Student: The target is a MarR-family DNA-binding transcriptional regulator from Bacillota, possibly just one domain of it.

Target sequence: MNNQEELFLIQQIYGTLFALANKIQSKGDTYFEDITSRQFMIMMAIIHLPEEEATIINIAKKLGTTKQSARHLLSSIESKGYVVAIPSPVDRRAVNVKITESGKKVLLKCGGKSIHFLADLSGNFTKEELEQIWTLLKKLYQFDGEKQDGFEESISIQMGDEQDEMTKKALEEFSRRRNAQVPESNP

Starting nanobody sequence: QVQLQESGGGLVQAGGSLRLSCAASGTTISTNNNGWYRQAPGKEREFVATILKSGETYYADSVKGRFTISRDNAKNTVYLQMNSLKPEDTAVYYCAVLVYDDDTDFPDDVYWGQGTQVTVSS

This is the structural model for those sequences.
Amino acid sequence: MNNQEELFLIQQIYGTLFALANKIQSKGDTYFEDITSRQFMIMMAIIHLPEEEATIINIAKKLGTTKQSARHLLSSIESKGYVVAIPSPVDRRAVNVKITESGKKVLLKCGGKSIHFLADLSGNFTKEELEQIWTLLKKLYQFDGEKQDGFEESISIQMGDEQDEMTKKALEEFSRRRNAQVPESNP
Amino acid sequence: QVQLQESGGGLVQAGGSLRLSCAASGTTISTNNNGWYRQAPGKEREFVATILKSGETYYADSVKGRFTISRDNAKNTVYLQMNSLKPEDTAVYYCAVLVYDDDTDFPDDVYWGQGTQVTVSS
């Protein structure tokens, strides 16, 4: 591969990532009720931060977006009663965000729907391909030295006994959907 | 300029009551989220109670059923009624306001009062 072909490939990757992010968000919106896929993702960012660190800036960093874009999304879910703004306990100049009880309920509901969407999205991928994609995307994300480890952090908010049962059902549904979408019946 | 002035602190016996007031100027409390926070010596500042612009209230577990946050929009003042006080309630109590600005619906700025001392003797 010569340098012109390599540049063309990089340009295709750049354009594809832009279009793919928009497509995934638009398609994800058709699976959710009550909230958009962007609203779901910012709520996921909040619960994947320690409560004392769930500042607007840290939420924006978690999503790879701007503070102002995060504020806009937060305003929309605040108007629905899903989050509240409080002062940060560690940086008194910063605003922290907490999920309300109503917000926890919508997260549980949308969590199941997100699993249906992820099963559809991943249906033609092997486990190895998923690992490779994730590794390569993380490498690209850190092109300027800013690292992202995805959403592996411990959930900082307790969702109660309903979380355990809904989690079990969601995992069973994912297994069923994965098997139905990758029917490799022939040896 | 947003300014907050707390009052109503003091020394009280365990089981007693106090009412804190936070008078605001330079902003309208009814359009903002308002809260009370406290800091004991050697500890981090902790949440006590909030009243949202909607009127909804939230409390720390340690004060539920004993403390009540309220506001008087005509006086532009937020109150914290503290009943059944315990020695562990001893702290400096701070009023906070999270201001909604015209450029966005979600608050980005926090303003604090100077604090008022509450001391609960056993």
């Amino acid at each position: 591969m010569n340098n012109q072909e390599e540049l063309f490939l990089i340009q295709q990757i750049y354009g594809t990532l832009f279009a793919l992010a928009n497509k995934i968000q638009s398609k994800g919106d058709t699976y959710f009720e009550d909230i958009t896929s962007r609203q779901f993702m910012i709520m996921m960012a909040i619960i994947h931060l320690p409560e004392e660190e769930a500042t607007i800036i840290n939420i924006a960093k978690k999503l790879g977006t701007t503070k102002q874009s995060a504020r806009h999304l937060l305003s929309s879910i605040e108007s629905k009663g899903y989050v509240v703004a409080i002062p940060s306990p560690v940086d008194r100049r910063a605003v922290n965000v907490k999920i309300t009880e109503s917000g926890k309920k919508v997260l549980l509901k949308c969590g199941g729907k997100s699993i249906h969407f992820l099963a559809d999205l991943s249906g033609n991928f092997t486990k190895e391909e998923l690992e490779q994609i994730w590794t390569l995307l993380k490498k690209l994300y850190q092109f300027d030295g800013e690292k992202q480890d995805g959403f592996e952090e411990s959930i900082s908010i307790q969702m109660g006994d309903e979380q355990d049962e809904m989690t079990k059902k969601a995992l069973e549904e994912f297994s069923r959907r994965r098997n139905a979408q990758v029917p490799e019946s022939n040896p | 300029q947003v300014q907050l002035q707390e009052s109503g602190g003091g020394l009280v016996q365990a089981g007693g009551s106090l009412r804190l007031s936070c008078a605001a100027s330079g902003t309208t409390i009814s359009t903002n989220n308002n809260g009370w926070y406290r800091q004991a010596p050697g500890k981090e500042r902790e949440f006590v109670a909030t009243i949202l612009k909607s009127g909804e209230t939230y409390y720390a577990d340690s004060v539920k059923g004993r403390f009540t946050i309220s506001r008087d929009n005509a006086k532009n003042t937020v109150y914290l009624q503290m009943n059944s006080l315990k020695p562990e309630d001893t702290a400096v109590y701070y009023c906070a306001v999270l201001v909604y600005d015209d450029d966005t619906d979600f608050p980005d700025d926090v303003y604090w009062g100077q604090g008022t001392q509450v001391t609960v003797s056993s």

Tutor: Every structure and outcome here is a computed prediction, not a laboratory measurement.

Student: Numbering sequentially along each chain, the first mutant changes Asp109 to Lys in the binder's CDR3. The aspartate only grazes target Val95. True or false: it is predicted to outperform the starting design.

Tutor: True, and it becomes the best design so far. The lysine just brushes target Arg93 and Val95, while binder Val110 gains a backbone hydrogen bond with Arg93. The benefit may come from how the loop settles, since the lysine itself touches so little.

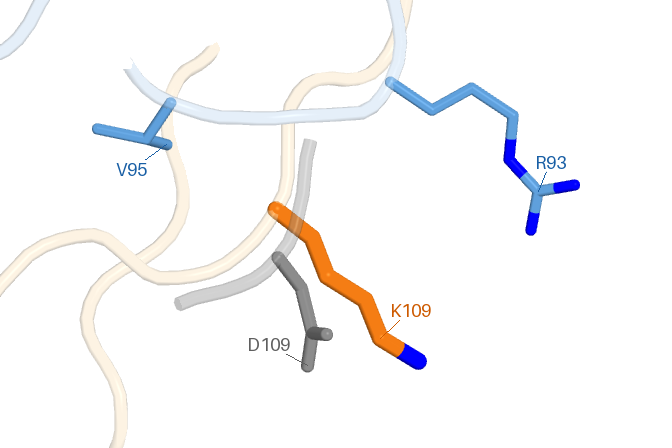
Asp109 to Lys beside target Arg93 and Val95, with the old side chain gray, the new one orange and target residues blue. Throughout, dashed lines are the polar contacts of just the one model drawn; some don't hold up in repeat predictions, and the text doesn't count them.

Student: With Lys109 kept, what is the predicted net effect of Asn33 to Tyr in CDR1? The asparagine hardly reaches target Glu78 and Ala85.

Tutor: A net loss in binding. The tyrosine hydrogen-bonds to Glu78 and lies against it, Val84 and Ala85, but binder Tyr100 stops packing against Glu78. The two tyrosines may compete for that spot.

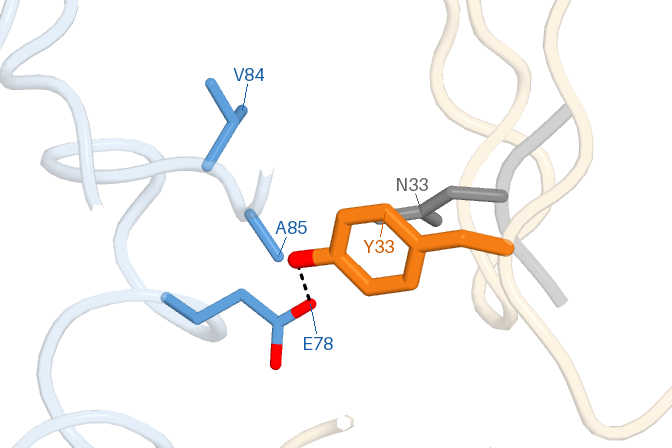
Asn33 to Tyr with target Glu78, Val84 and Ala85.

Student: Asp108 in CDR3 forms a salt bridge with target Arg71. By your best estimate, does Asp108 to Lys strengthen, weaken or preserve binding?

Tutor: It weakens it, by this estimate. The lysine only skims Arg71 and Val95. Replacing an attractive charge pair with like charges is the likely cost.

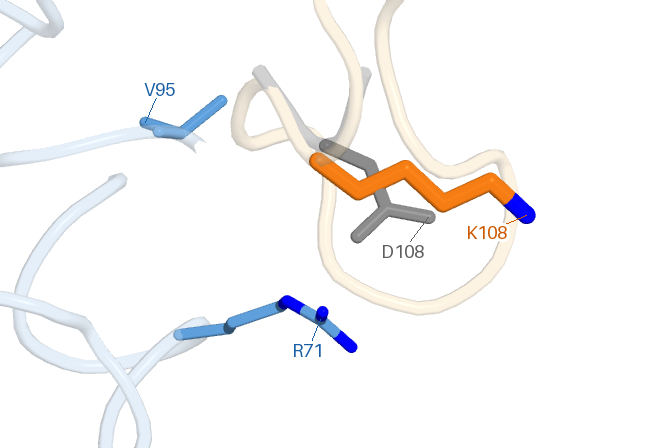
Asp108 to Lys with target Arg71 and Val95.

Student: Tyr100 in CDR3 rests against target Glu78 and hydrogen-bonds to it. Tyr100 to His: keep or toss?

Tutor: Toss; predicted binding worsens. Histidine makes only faint contact with Glu78, probably because it is too short to reach where the tyrosine hydroxyl does.

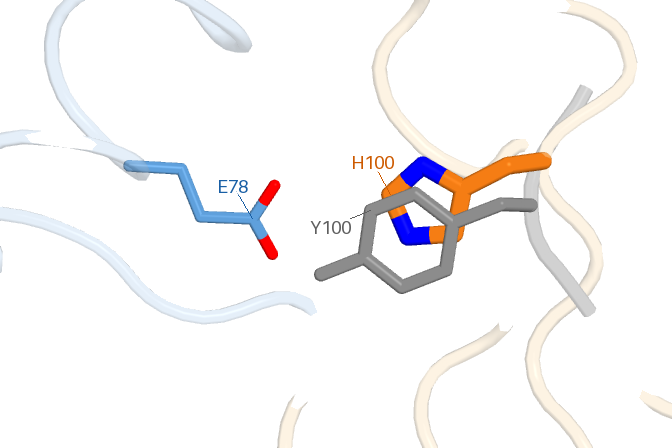
Tyr100 to His with target Glu78.

Student: Take Thr104 to Asp with Val110 to Ala, both in CDR3. Thr104 contacts target Gln68, Arg71 and His72, and its backbone bonds to Ser75. Val110 lies against target Pro87 and Arg93. True or false: this mutant is expected to beat the best design so far.

Tutor: False, it is expected to do far worse. Both backbone hydrogen bonds survive, but Asp104 loses the threonine's packing and Ala110 no longer packs against Arg93. Thinner contact at either position could be responsible.

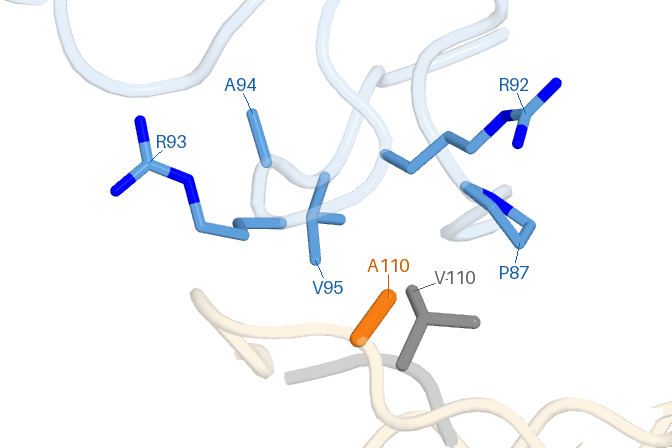
Val110 to Ala with target Pro87, Arg93 and Val95.

Student: Phe106 in CDR3 sits among target Ile56, Leu74, Ser75, Glu78, Ala85 and Val97. What net effect is computed for Phe106 to Val?

Tutor: A net loss. The binder shifts position, and the valine is left with a backbone hydrogen bond to target Lys67. It seems too small to fill the largely hydrophobic pocket and anchor the loop.

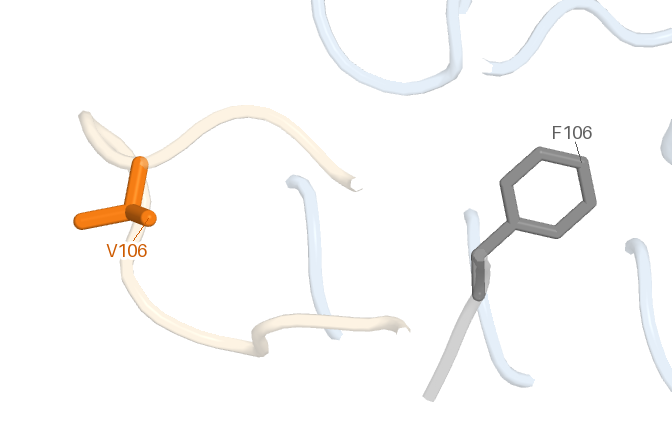
Phe106 to Val, with the old binder laid onto the new pose and no target residue near enough to draw.

Student: What is your estimate for Thr104 to Trp with Pro107 to Tyr? Thr104 lies along the target's Arg71 helix, and Pro107, also in CDR3, touches target Ala85.

Tutor: Predicted binding weakens greatly, and no reliable bound arrangement emerges. The large rings may crowd the interface, or the loop may need proline's rigidity, but there are no dependable contacts to tell us.

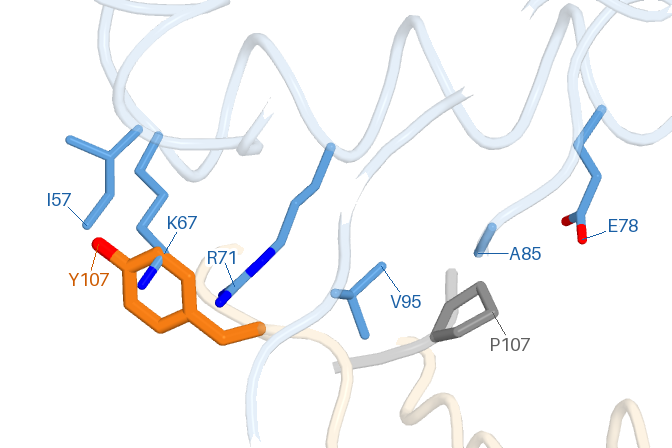
Pro107 to Tyr, laid onto the earlier design's pose, with target residues including Arg71, Glu78 and Ala85.

Student: Asn33 to Arg with Leu98 to Tyr: keep or toss? Asn33 is barely engaged, while Leu98 in CDR3 covers target Ala85, Ile86 and Pro87.

Tutor: Toss; modelled binding worsens. Arg33 bonds to the Ala85 backbone and Tyr98 keeps the leucine's partners. However, binder Pro107 leaves Ala85 and binder Val110 leaves Pro87, so the added bulk may push neighbors away.

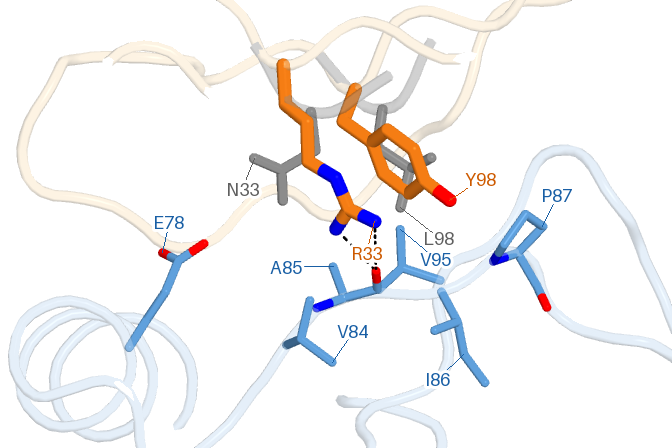
Leu98 to Tyr and Asn33 to Arg with target Glu78, Ala85, Ile86 and Pro87.

Student: True or false: Asp108 to Gly, at the residue paired with target Arg71, is predicted to improve on the best design so far.

Tutor: False, it falls far behind in the prediction. Glycine makes no lasting contact, and binder Pro107 and Val110 lose their hold on target Ala85 and Arg93, respectively. Besides removing the salt bridge, glycine may make the loop too flexible.

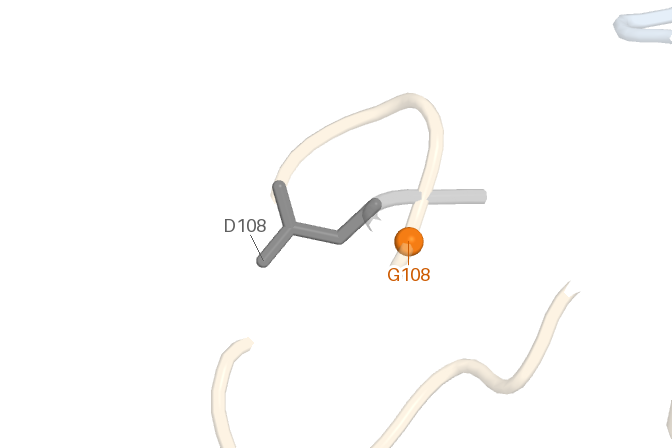
Asp108 to Gly, with the old binder laid onto the new pose and no target residue close enough to show.

Student: What is the expected net effect of Glu56 to Arg with Phe106 to Trp? The binder's Glu56, in CDR2, has no stable contact, while Phe106 occupies the pocket by target Leu74.

Tutor: A net gain in predicted binding, making this the best design so far. Arg56 bonds to the target's Ser79 backbone and rests on Gly81. Trp106 keeps the phenylalanine's partners and adds target Arg71, Val83 and Val84, while binder Tyr58 settles onto Val84 and Thr100. A fuller pocket and a better engaged CDR2 plausibly outweigh the loss of the Asp108 salt bridge and Tyr100's contact with Glu78. Neither edit can be credited alone.

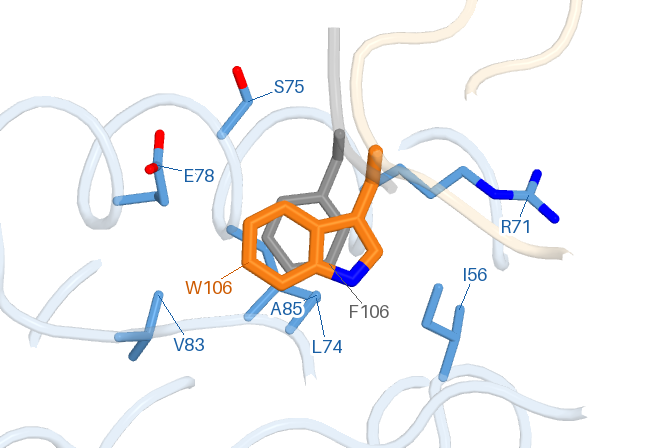
Phe106 to Trp with target Ile56, Arg71, Leu74, Ser75, Glu78, Val83 and Ala85.

Student: Carrying Arg56, Trp106 and Lys109 forward, how do you estimate Tyr58 to His with Tyr111 to Thr? Tyr58 in CDR2 meets target Val84 and Thr100, and Tyr111 in CDR3 has no steady partner.

Tutor: They weaken binding, by this estimate. His58 keeps those contacts and adds target Gly81, while Thr111 stays unengaged. Binder Asp61 comes near the like-charged target Glu101, which may hurt, but the contacts offer no clear explanation.

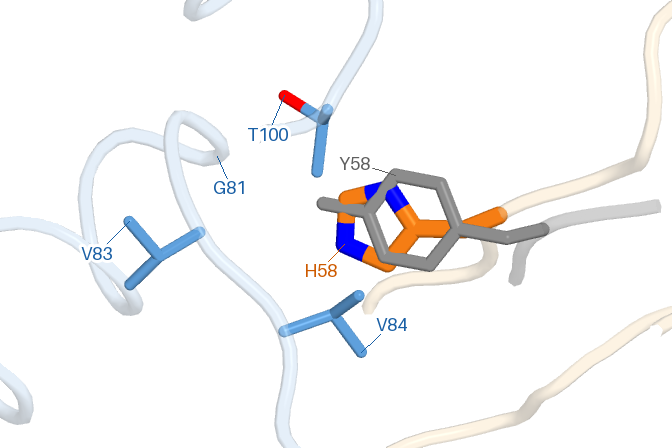
Tyr58 to His with target Gly81, Val83, Val84 and Thr100.

Student: Asp108 now only brushes target Arg93 and Val95. Asp108 to Phe: keep or toss?

Tutor: Either; predicted binding is about the same, so the aspartate stays. The ring just grazes Val95. Binder Tyr100 regains target Glu78, while binder Asp105 loses target His72 and Ser75. With the salt bridge already gone, the aspartate probably has less to contribute.

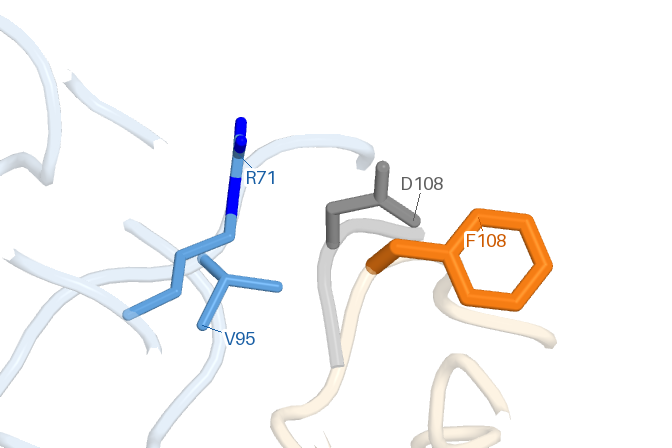
Asp108 to Phe with target Arg71 and Val95.

Student: In CDR3, Asp105 hydrogen-bonds to target His72 and touches Ser75, and Pro107 meets target Ala85. True or false: Asp105 to Arg with Pro107 to Leu is predicted to outperform the best design so far.

Tutor: False, it is predicted to do much worse, with no trustworthy placement on the target. Arginine may be unwelcome near target Arg71 and His72, and losing proline may reshape the loop. Either could account for it.

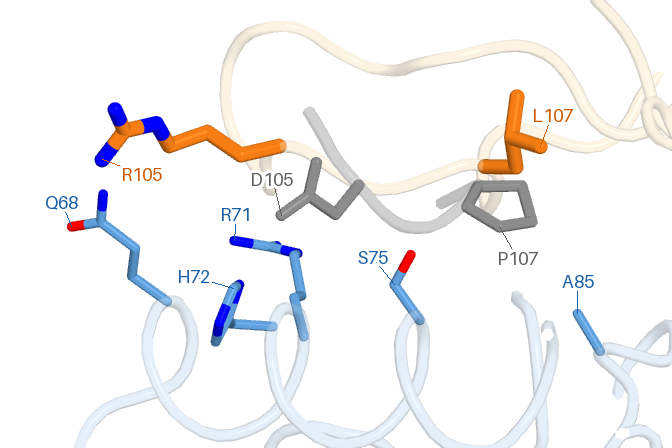
Asp105 to Arg and Pro107 to Leu, laid onto the earlier design's pose, with target Gln68, Arg71, His72, Ser75 and Ala85.

Student: Leu52 in CDR2 leans on target Glu78, and Leu98 spans target Ala85 to Pro87. What net effect is modelled for Leu52 to Lys with Leu98 to Ile?

Tutor: A large net loss, even though Lys52 forms a salt bridge with Glu78 and bonds to its backbone. Ile98 trades Ala85 for Val95, binder Arg56 leaves Gly81, and binder Asp105 leaves His72 and Ser75. The new charge pair apparently cannot offset the disturbed fit.

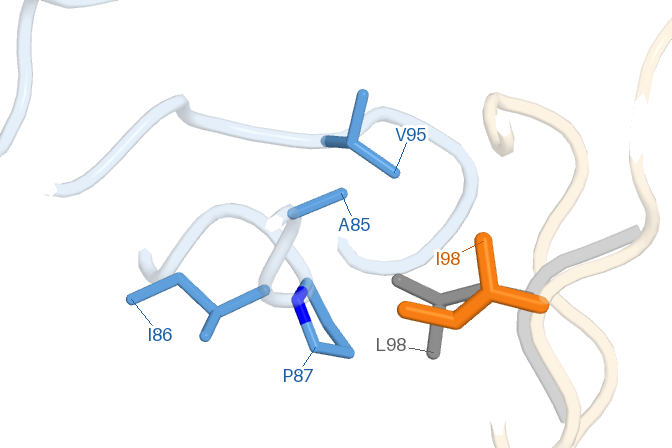
Leu98 to Ile with target Ala85, Ile86, Pro87 and Val95.

Student: Lys109 lightly touches target Arg93 and Val95. Val110 packs against Pro87 and Arg93 and shares a backbone hydrogen bond with the latter. Would you estimate that Lys109 to Pro with Val110 to Ala strengthens, weakens or preserves binding?

Tutor: Weakens it, by this estimate. Pro109 scarcely reaches Arg93, and Ala110 keeps only Pro87, with the backbone bond gone. Proline may distort this stretch, or alanine may be too small to hold it in place.

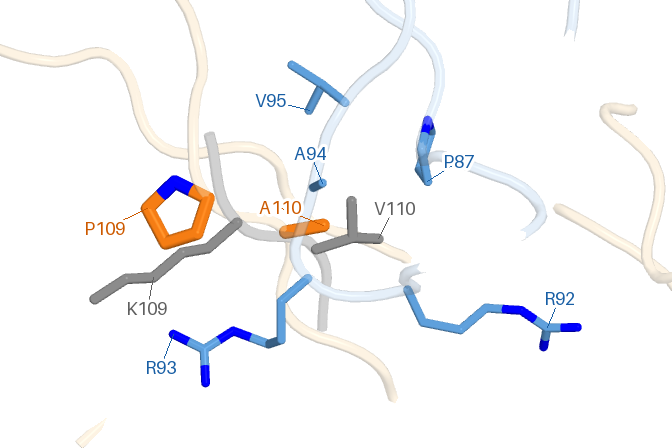
Val110 to Ala and Lys109 to Pro with target Pro87, Arg93 and Val95.

Student: Starting again from the leucines against target Glu78 and the Ala85 strand, Leu52 to Phe with Leu98 to Ile: keep or toss?

Tutor: Toss; computed binding worsens sharply. Phe52 contacts Glu78 and Val84, but Ile98 holds only Ile86, and binder Trp106 loses Val84. Both Ile98 mutants lose that position's contact with Ala85, which suggests leucine's shape matters, although position 52 changes in both too.

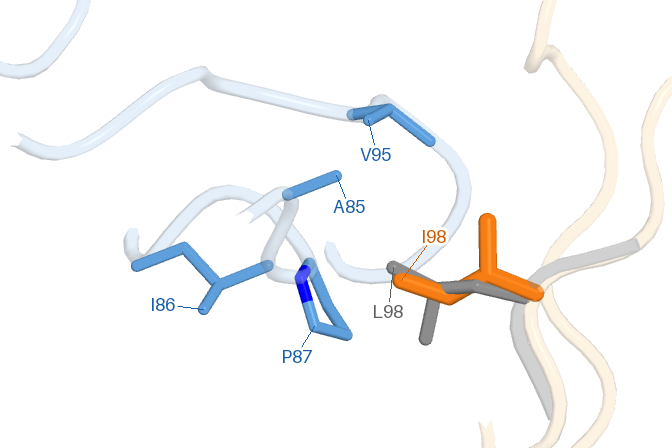
Leu98 to Ile with target Ala85, Ile86, Pro87 and Val95.

Student: Leu98 and Pro107 both rest on the target strand at Ala85. True or false: Leu98 to Asp with Pro107 to Lys is expected to beat the best design so far.

Tutor: False, it is expected to bind far worse, and no convincing complex emerges. Charged groups are probably costly to bury against this nonpolar patch, and the loop also loses its proline.

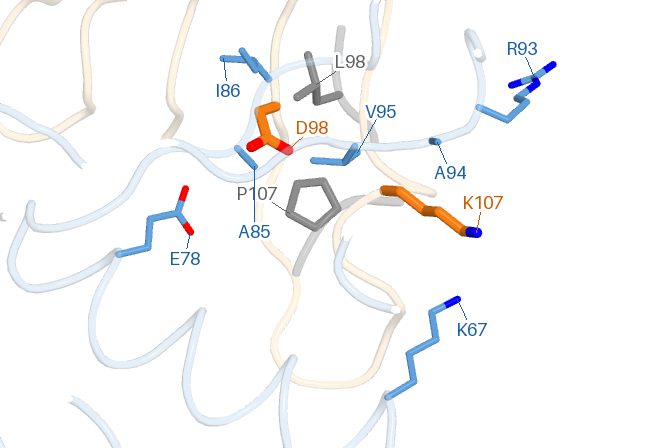
Leu98 to Asp and Pro107 to Lys with target residues including Glu78, Ala85, Ile86 and Val95.

Student: What is the predicted net effect of Arg56 to Gly with Leu98 to Asn? Arg56 engages target Ser79 and Gly81, and Leu98 covers target Ala85, Ile86 and Pro87.

Tutor: A large net loss. Gly56 makes no steady contact. Asn98 bonds to the Ala85 backbone and touches Pro87, but loses Ile86. Both a detached position 56 and reduced hydrophobic packing could contribute.

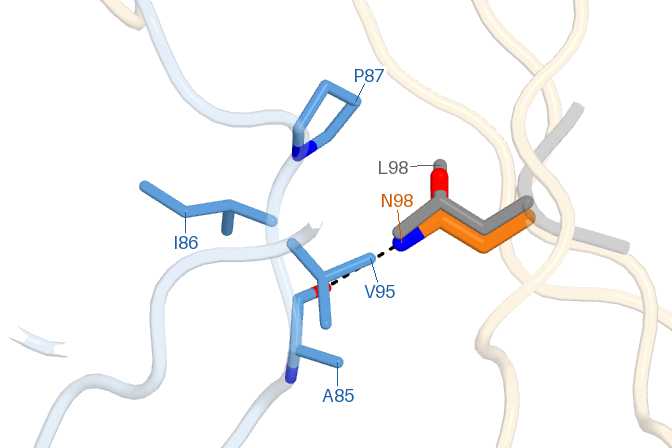
Leu98 to Asn with target Ala85, Ile86, Pro87 and Val95.

Student: Which design comes out best overall?

Tutor: The one combining Glu56 to Arg, Phe106 to Trp and Asp109 to Lys. It has a confidently modelled interface and is predicted to bind far better than the start.

Final sequence: QVQLQESGGGLVQAGGSLRLSCAASGTTISTNNNGWYRQAPGKEREFVATILKSGRTYYADSVKGRFTISRDNAKNTVYLQMNSLKPEDTAVYYCAVLVYDDDTDWPDKVYWGQGTQVTVSS

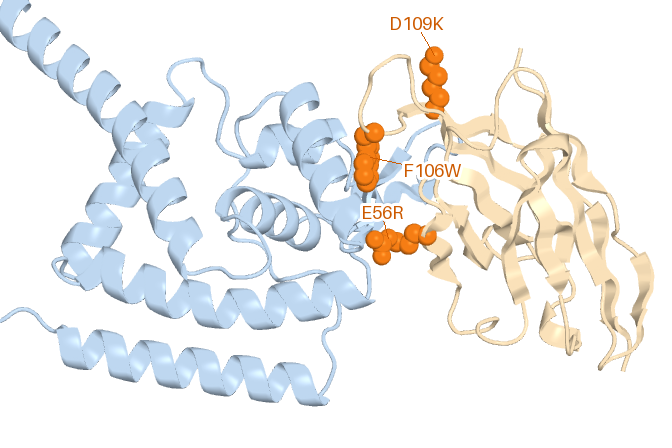
The final complex, with the target pale blue, the binder pale orange and side chains that differ from the start as orange spheres.

Student: What does this target want from a binder?

Tutor: The predictions favor a large aromatic at binder position 106, filling the pocket around target Ile56, Leu74, Ala85 and Val97. They also favor nonpolar cover over target Ala85 to Pro87, supplied by Leu98, Pro107 and Val110, with framework Tyr37 and Trp112 also meeting Pro87.

Around that core, they favor hydrogen bonds to the target backbone, from Arg56 to Ser79, Val110 to Arg93 and Trp112 to Arg92. Binder Asp105 bonds to target His72, Leu52 and Tyr58 add packing from CDR2, and lysine is preferred to aspartate at 109.

They discourage a small side chain at 106, bulk at 33, and glycine or lysine at 108, at least while Asp108 pairs with target Arg71. Every mutant replacing Leu98, Pro107 or Val110 also fares worse, though always alongside another edit. A new hydrogen bond or salt bridge seems a poor trade when it disturbs the packing around it.